# Mutating a minibinder against a Hymenobacter HEPN protein

Our target is a HEPN domain-containing protein from Hymenobacter.

Target sequence: MSTPEDAFQAAYYYSCLYNSLALFAASPSYLHSLAGPVFDPVFELESEYEYAFNEPVFEANFRHGKVSKALRNDLLAFKSQVDAVPASLWRWESIVVHSTWAAIRLAAEELLVKLGESRRTYDADFTTIIPA

Starting minibinder, 66 residues: SREMERLQTAIDAFRSFIIERASSGESLTADDLKAAFAEIREAAIEAGGDPELIDEAFRNHFPPFR

This is the structural model for those sequences.
């Protein structure tokens, strides 16, 4: 049984992984719908990925037990797949039509299923930390 | 733009804080997040950042701030 503080940080690190996978699994139409003054879907897809899969942040999910260690290799295989994407394909025109991105969307969808997630939306929990 | 660069700097500072906590294995609490954000927010405002955009950027990048 984890303490309330352990549960909070486990949920925090997991939310980073979940949101990255949700963005990769998202249809191009949904990604486009997220665009705003502080959210560029192409930029965010890459930066959220780099953050969520940053080794200490990524491994915290297993250390705190929020994600089964049995899924670690599947998630690392996904990381290798994303890392193999050439820089020239990190642009909207490619995300919409290129088969590399279609394969990544399917892989991310399968991982969300393995994680037991029914959600597919880029998710936000309101907190009292940020003033309205 | 200058505003986007300021926002990215603030986001990177917060991410660096989280990465360090994950690396060290030290506990991460909601109070830690509030304190880190408050410090980074104040520095960003002092550098000329728009408080509303800083708050929106954090809500869009970090779950506890959404």
């Amino acid at each position: 049984m984890s303490t309330p503080e352990d549960a909070f940080q486990a949920a925090y690190y997991y939310s980073c992984l979940y949101n990255s996978l949700a963005l990769f699994a998202a249809s191009p139409s949904y990604l486009h719908s997220l665009a705003g003054p502080v959210f560029d879907p192409v930029f965010e897809l890459e930066s959220e990925y780099e953050y969520a899969f940053n080794e200490p942040v990524f491994e915290a999910n297993f250390r705190h037990g929020k994600v089964s260690k049995a899924l670690r290799n599947d998630l690392l295989a996904f990381k290798s797949q994303v890392d193999a994407v050439p820089a020239s394909l990190w642009r909207w025109e490619s995300i919409v039509v290129h088969s590399t991105w279609a394969a990544i969307r399917l892989a991310a969808e399968e991982l969300l299923v393995k994680l037991g997630e029914s959600r597919r939306t880029y998710d936000a929990d309101f907190t009292t930390i940020i003033p309205a | 733009s200058r505003e986007m660069e300021r926002l990215q700097t603030a986001i990177d500072a917060f991410r660096s804080f989280i990465i360090e906590r994950a690396s060290s294995g030290e506990s991460l609490t909601a109070d830690d997040l509030k304190a880190a954000f408050a410090e980074i927010r104040e520095a960003a405002i002092e550098a000329g950042g728009d408080p509303e955009l800083i708050d929106e950027a954090f809500r869009n990048h970090f779950p506890p701030f959404r």

Every structure and binding effect we discuss is computed, and nothing has been measured.

## R15Y/A22H/S23A/K34E

We begin with R15Y/A22H/S23A/K34E, which is predicted to bind far worse than its parent, the starting design. In the parent's first helix, R15 rests against target Y51, A22 sits among target Y13, P56 and V57, and S23 also meets P56. Binder K34 has no stable partner. The variant cannot be placed reliably on the target, so its contacts offer no explanation. We keep the parent.

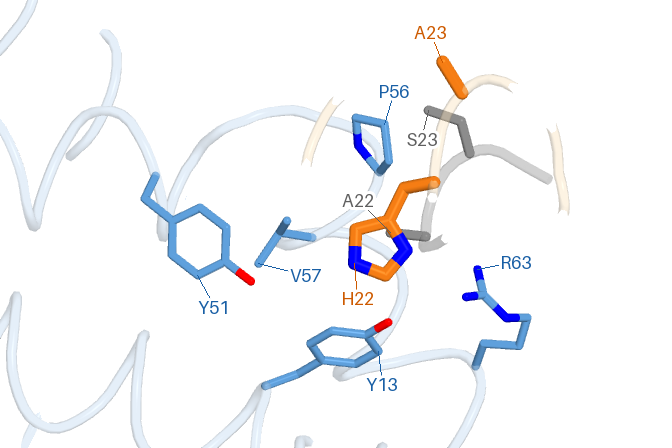
A22H and S23A near target Y13, P56 and V57, with old side chains gray, new ones orange and target residues blue. Only one of the repeated predictions is pictured each time, with dashes for its possible hydrogen bonds; some don't hold up in repeat predictions, and the text doesn't count them.

## R15K/F62W

R15K/F62W is predicted to strengthen binding and becomes the parent. The binder's new lysine keeps the contact with target Y51 while adding a hydrogen bond to target S47 and a salt bridge to target E48. In the binder's tail, F62 grazes target Y12, whereas W62 grazes target F126. Pairing a positive amine with a carboxylate is a plausible gain, but we cannot divide the credit between the mutations.

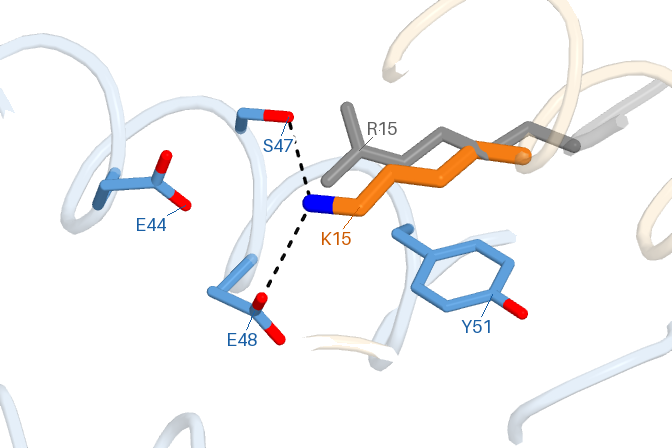
R15K beside target E44, S47, E48 and Y51.

## L7I/I18V/S27P/A30L

Next comes L7I/I18V/S27P/A30L, which is predicted to be advantageous, so we carry it forward. The partners hardly change: binder position 7 still meets target V38, position 18 target Y12 and Y51, and position 30 target F8. Leucine may cover that phenylalanine better than alanine does, and proline may stiffen the binder's loop, but the contacts do not settle the cause.

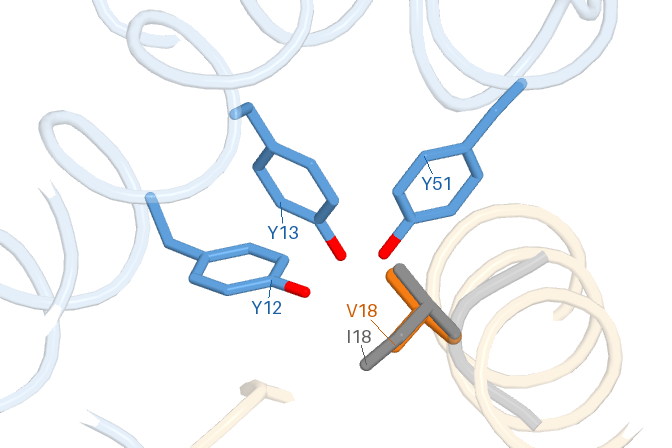
I18V with target Y12, Y13 and Y51.

## I19V/A22V/L30S

I19V/A22V/L30S is predicted to be very damaging, and the parent stays. Binder V19 still reaches target Y51 and N54, and binder S30 still meets target F8, but both offer less nonpolar surface, which may be the cost. Binder position 22 also loses target V57, while its neighbor S23 loses target P56.

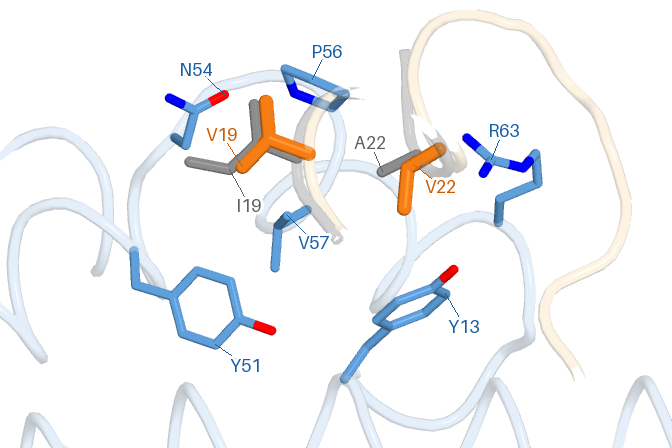
A22V and I19V among target Y13, Y51, N54, P56 and V57.

## M4R/Q8N/V18I/E56D

With M4R/Q8N/V18I/E56D, the design is predicted to bind much worse. Binder M4 lies along the target loop from P37 to D40; arginine keeps only D40 and adds a hydrogen bond to the target's G36 backbone. The binder's shorter D56 nearly loses target V38, and its I18 loses target Y51, although its N8 retains target F43. Thinner coverage of nonpolar surface is a reasonable reading.

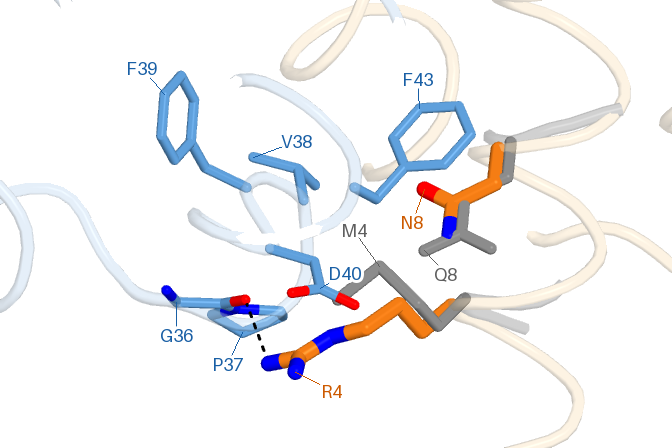
M4R and Q8N beside target G36 through D40, and F43.

## K15R/A22V/W62F

K15R/A22V/W62F is predicted to weaken binding sharply. Yet binder R15 keeps the lysine's partners and adds a salt bridge to target E44. The losses lie elsewhere: binder position 62 gives up target I129, position 22 gives up target V57, and position 23 gives up target P56. Losing the broad tryptophan ring may matter, though this variant does not isolate it.

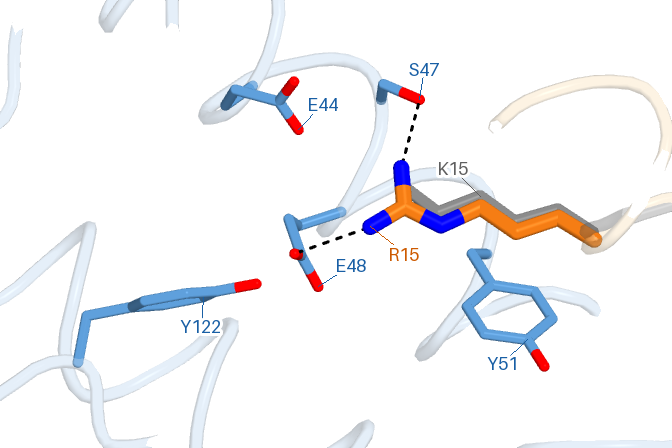
K15R with target E44, S47, E48 and Y51.

## M4Y/K15P/P27V/A57R

The variant M4Y/K15P/P27V/A57R is predicted to be very harmful. Target E44 gains a hydrogen bond from binder Y4 and a salt bridge from binder R57, but target S47 and E48 lose their bonds to binder position 15. Proline also lacks the backbone NH that a helix needs. Those costs probably outweigh the new interactions.

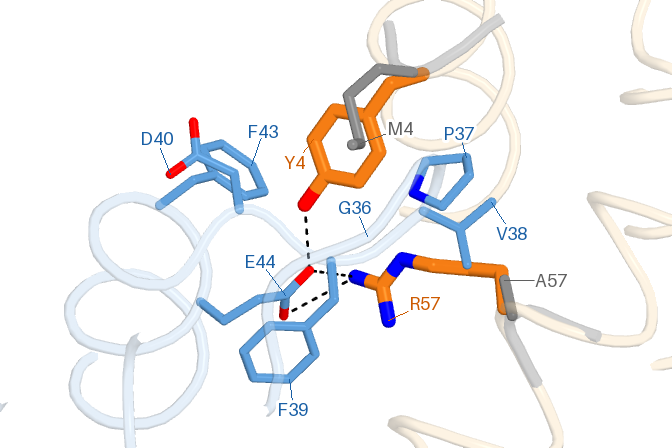
M4Y and A57R near target V38, D40, F43 and E44.

## Q8H/R59Y/F65L

Now take Q8H/R59Y/F65L, which is predicted to bind better and becomes our parent. Binder H8 lies against target F43, as the glutamine does. Neither Y59 nor L65 in the binder holds a lasting contact, and packing against target I129 and I130 falls away. Meanwhile, binder W62 gains a hydrogen bond to target Y12. The benefit could therefore be indirect, through a tail that settles differently.

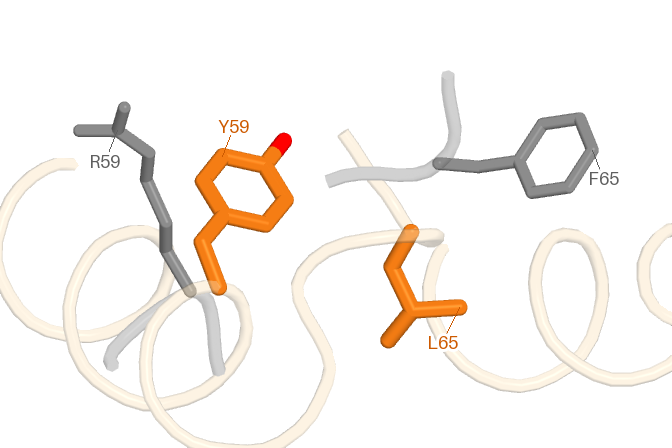
F65L and R59Y, with the old binder overlaid on the new pose and no target residue near enough to draw.

## H8Q/V18I/L30R

H8Q/V18I/L30R is predicted to bind worse, so we set it aside. Each position keeps its target partners: F43 for binder Q8, Y12 and Y51 for binder I18, and F8 for binder R30. The contacts leave the decline unexplained, although two of these mutations undo changes that arrived in improved variants.

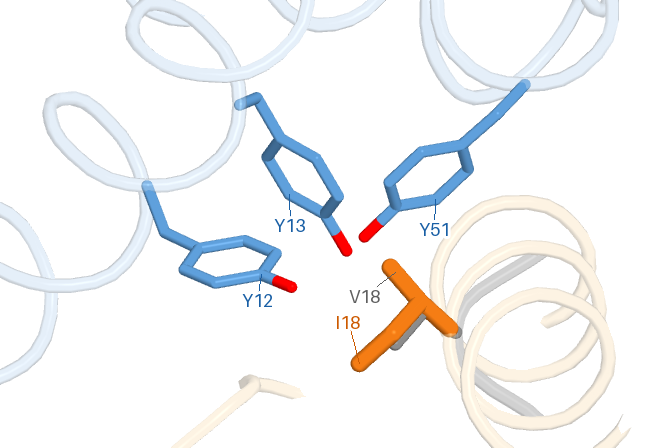
V18I beside target Y12, Y13 and Y51.

## I19L/E26Q/H61Q

Together, I19L/E26Q/H61Q are predicted to weaken binding. Binder L19 adds target V57 to its partners, and binder Q26 stays peripheral. At binder position 61, histidine both hydrogen bonds to target E44 and leans against it; glutamine bonds to target E44 and Y122 but loses the packing. Perhaps the ring's fit is worth more than an extra hydrogen bond.

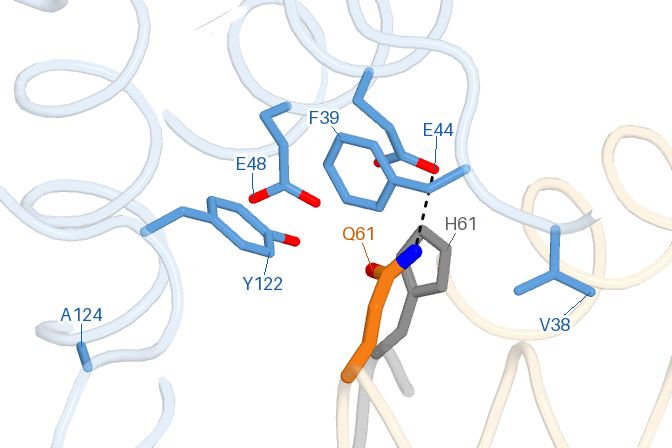
H61Q among target E44, E48, Y122 and A124.

## A22V/L28S/P63K

A22V/L28S/P63K is predicted to be tolerated, with little change, and we keep the parent. Binder S28 loses the leucine's contacts with target Y12 and Y13, but the hydrogen bond to target Q9 survives because it uses the binder's backbone. Binder V22 again misses target V57. A new bond between the backbones of binder K63 and target A124 may compensate. Notice that A22V, present in two earlier setbacks, need not spoil a design.

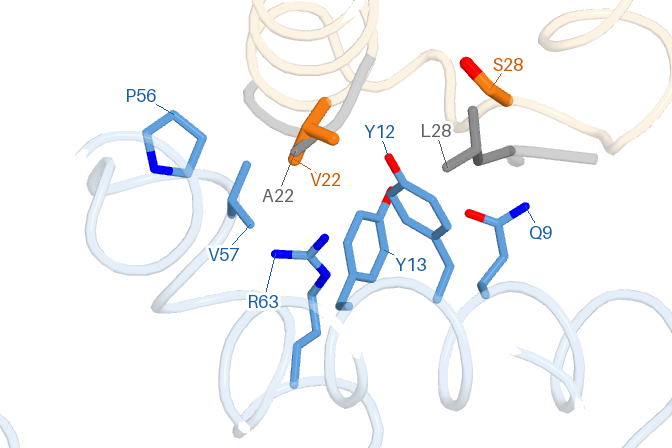
A22V and L28S near target Q9, Y12, Y13, P56 and V57.

## M4N/I7K/L33F

For M4N/I7K/L33F, the prediction is much weaker binding. Binder N4 lets go of target V38, while binder K7 bonds to that valine's backbone and forms a salt bridge with target E44. Binder F33 keeps target F8 and Y12. The whole binder shifts, and its H61 stops leaning on target E44, so the new charge pair may come at the expense of the existing fit.

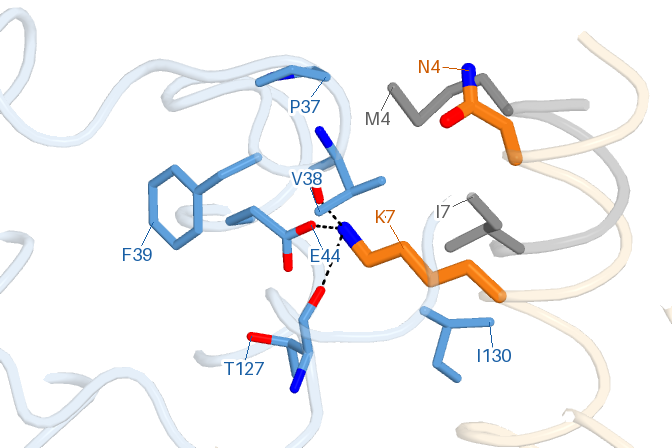
I7K and M4N with target P37, V38, E44 and T127.

## H8Y/L30T/L33W

H8Y/L30T/L33W is predicted to be harmful. Binder Y8 adds hydrogen bonds to target E44 and the target's D40 backbone, and binder W33 extends to target F126. Against that, binder T30 only brushes target F8, where leucine makes firm contact. The lost hydrophobic packing may dominate, or the larger rings may fit awkwardly.

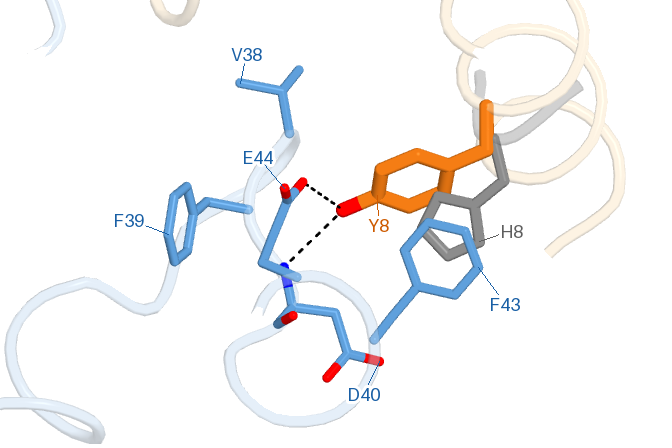
H8Y beside target D40, F43 and E44.

## K15M/E26D/H61S

We turn to K15M/E26D/H61S, which is predicted to bind far worse. Binder M15 keeps target Y51 but has no amine for target S47 and E48. Binder S61 appears too short to hold target E44, while binder D26 remains at the margin. Both target glutamates thus lose a partner, a likely reason for the large drop.

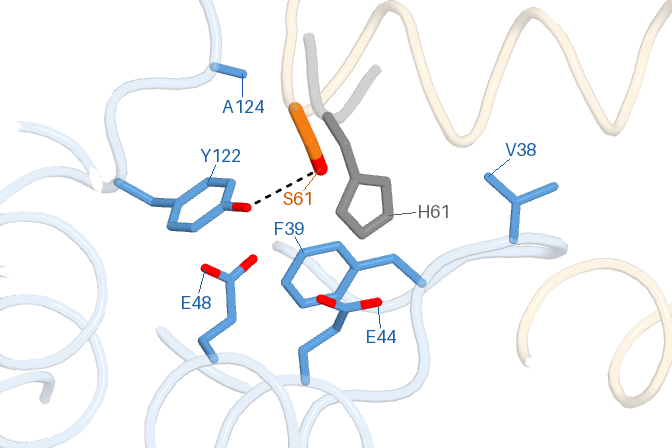
H61S near target E44, E48, Y122 and A124.

## K15R/E26Q/L33F/E56K

K15R/E26Q/L33F/E56K is predicted to be harmless but brings no clear gain, so the parent stays. Binder R15 preserves the lysine's interactions and also pairs with target E44. Binder F33 adds target F126, and binder K56 still rests on target V38 despite the reversed charge. Apparently either positive residue can serve at position 15, at least in this company.

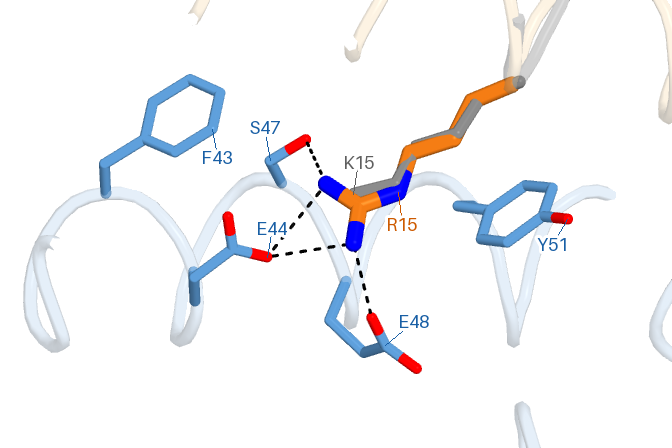
K15R among target F43, E44, S47, E48 and Y51.

## H8Q/K15R/I19V/A22V

The combination H8Q/K15R/I19V/A22V is predicted to be severely damaging. Binder Q8 gains a hydrogen bond to target D40, and binder R15 bridges target E44 and E48, but binder positions 22 and 23 lose target V57 and P56, respectively. Since K15R and A22V each appear in a tolerated variant, suspicion falls on H8Q, on the smaller side chain of I19V, or on their combined effect.

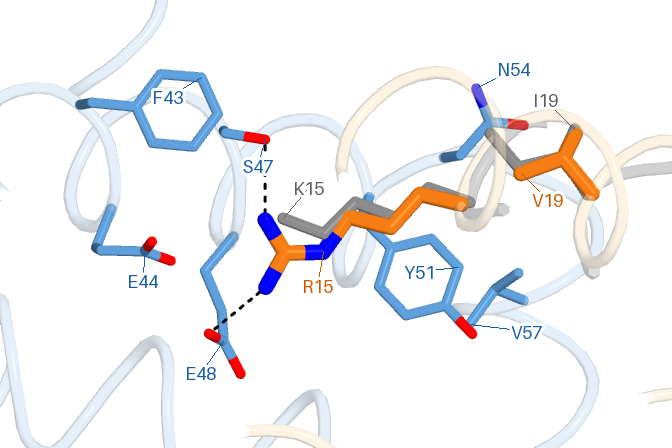
K15R and I19V with target E44, E48, Y51 and N54.

## K15F/I54L

K15F/I54L is predicted to bind worse. Binder position 54 has no lasting target contact with either side chain. Binder F15 lies against target Y51 but cannot replace the bonds to target S47 and E48. This is our clearest hint that those polar interactions matter, although I54L could act within the binder's fold.

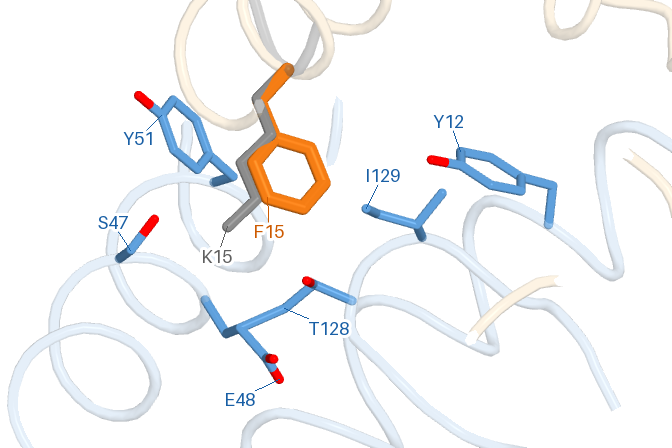
K15F beside target Y12, S47, E48 and Y51.

## I19D/P27L/L30E/P64K

I19D/P27L/L30E/P64K is predicted to weaken binding greatly. Binder D19 hydrogen bonds to target N54 but abandons target Y51, and binder E30 puts a charge beside target F8. Carboxylates are costly to remove from water and probably suit these aromatic surfaces poorly. New contacts from binder L27 to target E5 and Q9, and from binder K64 to target I130, do not rescue the variant.

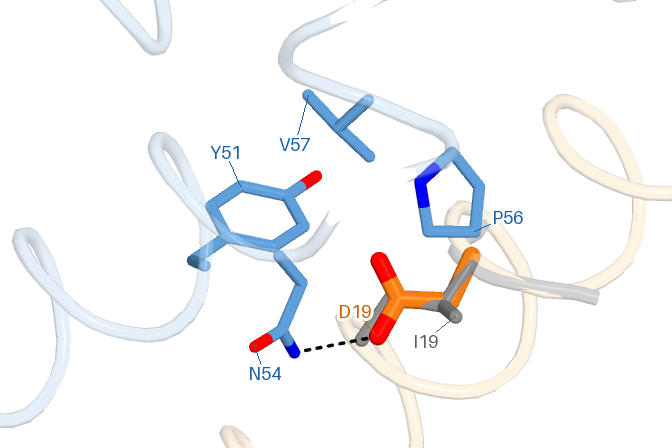
I19D near target Y51, N54, P56 and V57.

## I7Y/I19S/P64Q

With I7Y/I19S/P64Q, the binder is predicted to bind much worse. Its S19 likewise trades packing against target Y51 for a hydrogen bond to target N54. Binder Y7 meets target V38 and binder Q64 meets target F126, but the pose moves and binder H61 no longer rests against target E44. Both the lost hydrophobic contact and the added bulk at position 7 could contribute.

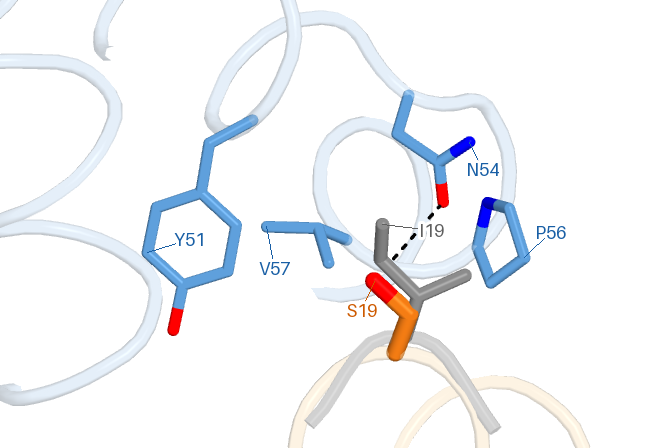
I19S with target Y51, N54, P56 and V57.

## The resulting design

The best design is the parent established by Q8H/R59Y/F65L, which also carries R15K/F62W and L7I/I18V/S27P/A30L. It is predicted to bind far better than the start, and its interface is modelled with confidence.

Final sequence: SREMERIHTAIDAFKSFVIERASSGEPLTLDDLKAAFAEIREAAIEAGGDPELIDEAFYNHWPPLR

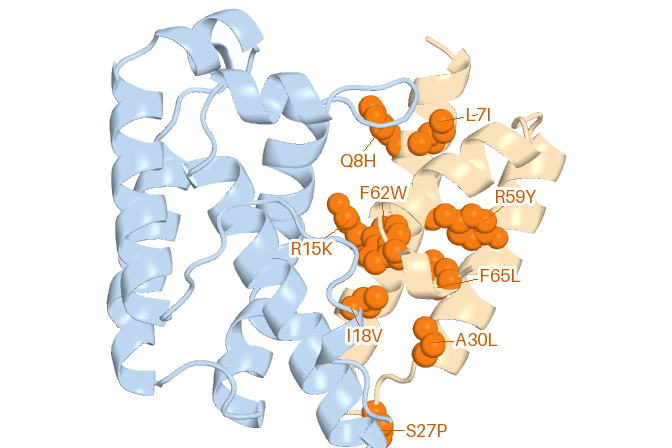
The final complex, with the target pale blue, the binder pale orange and side chains that differ from the start as orange spheres.

## What this target wants from a binder

The predictions favor nonpolar side chains over the target's aromatic rings. Binder V18 and I19 share target Y51, binder L30 and L33 cover target F8, and binder V18, L28 and L33 meet target Y12. Binder H8 and I11 rest on target F43. A small A22 fits among target Y13, P56 and V57, while binder M4, E56 and A57 surround target V38.

They also favor a few well-placed polar groups: lysine or arginine at binder position 15 for target S47 and E48, histidine at 61 for target E44, and tryptophan at 62 for target Y12.

They disfavor losing the positive charge at binder position 15, putting smaller or polar residues at 19 and 30, and combinations that bring lysine or tyrosine to position 7 and shift the pose. Extra hydrogen bonds often fail to make up for lost packing. Because every variant combines mutations, each of these preferences remains an inference from predicted binding.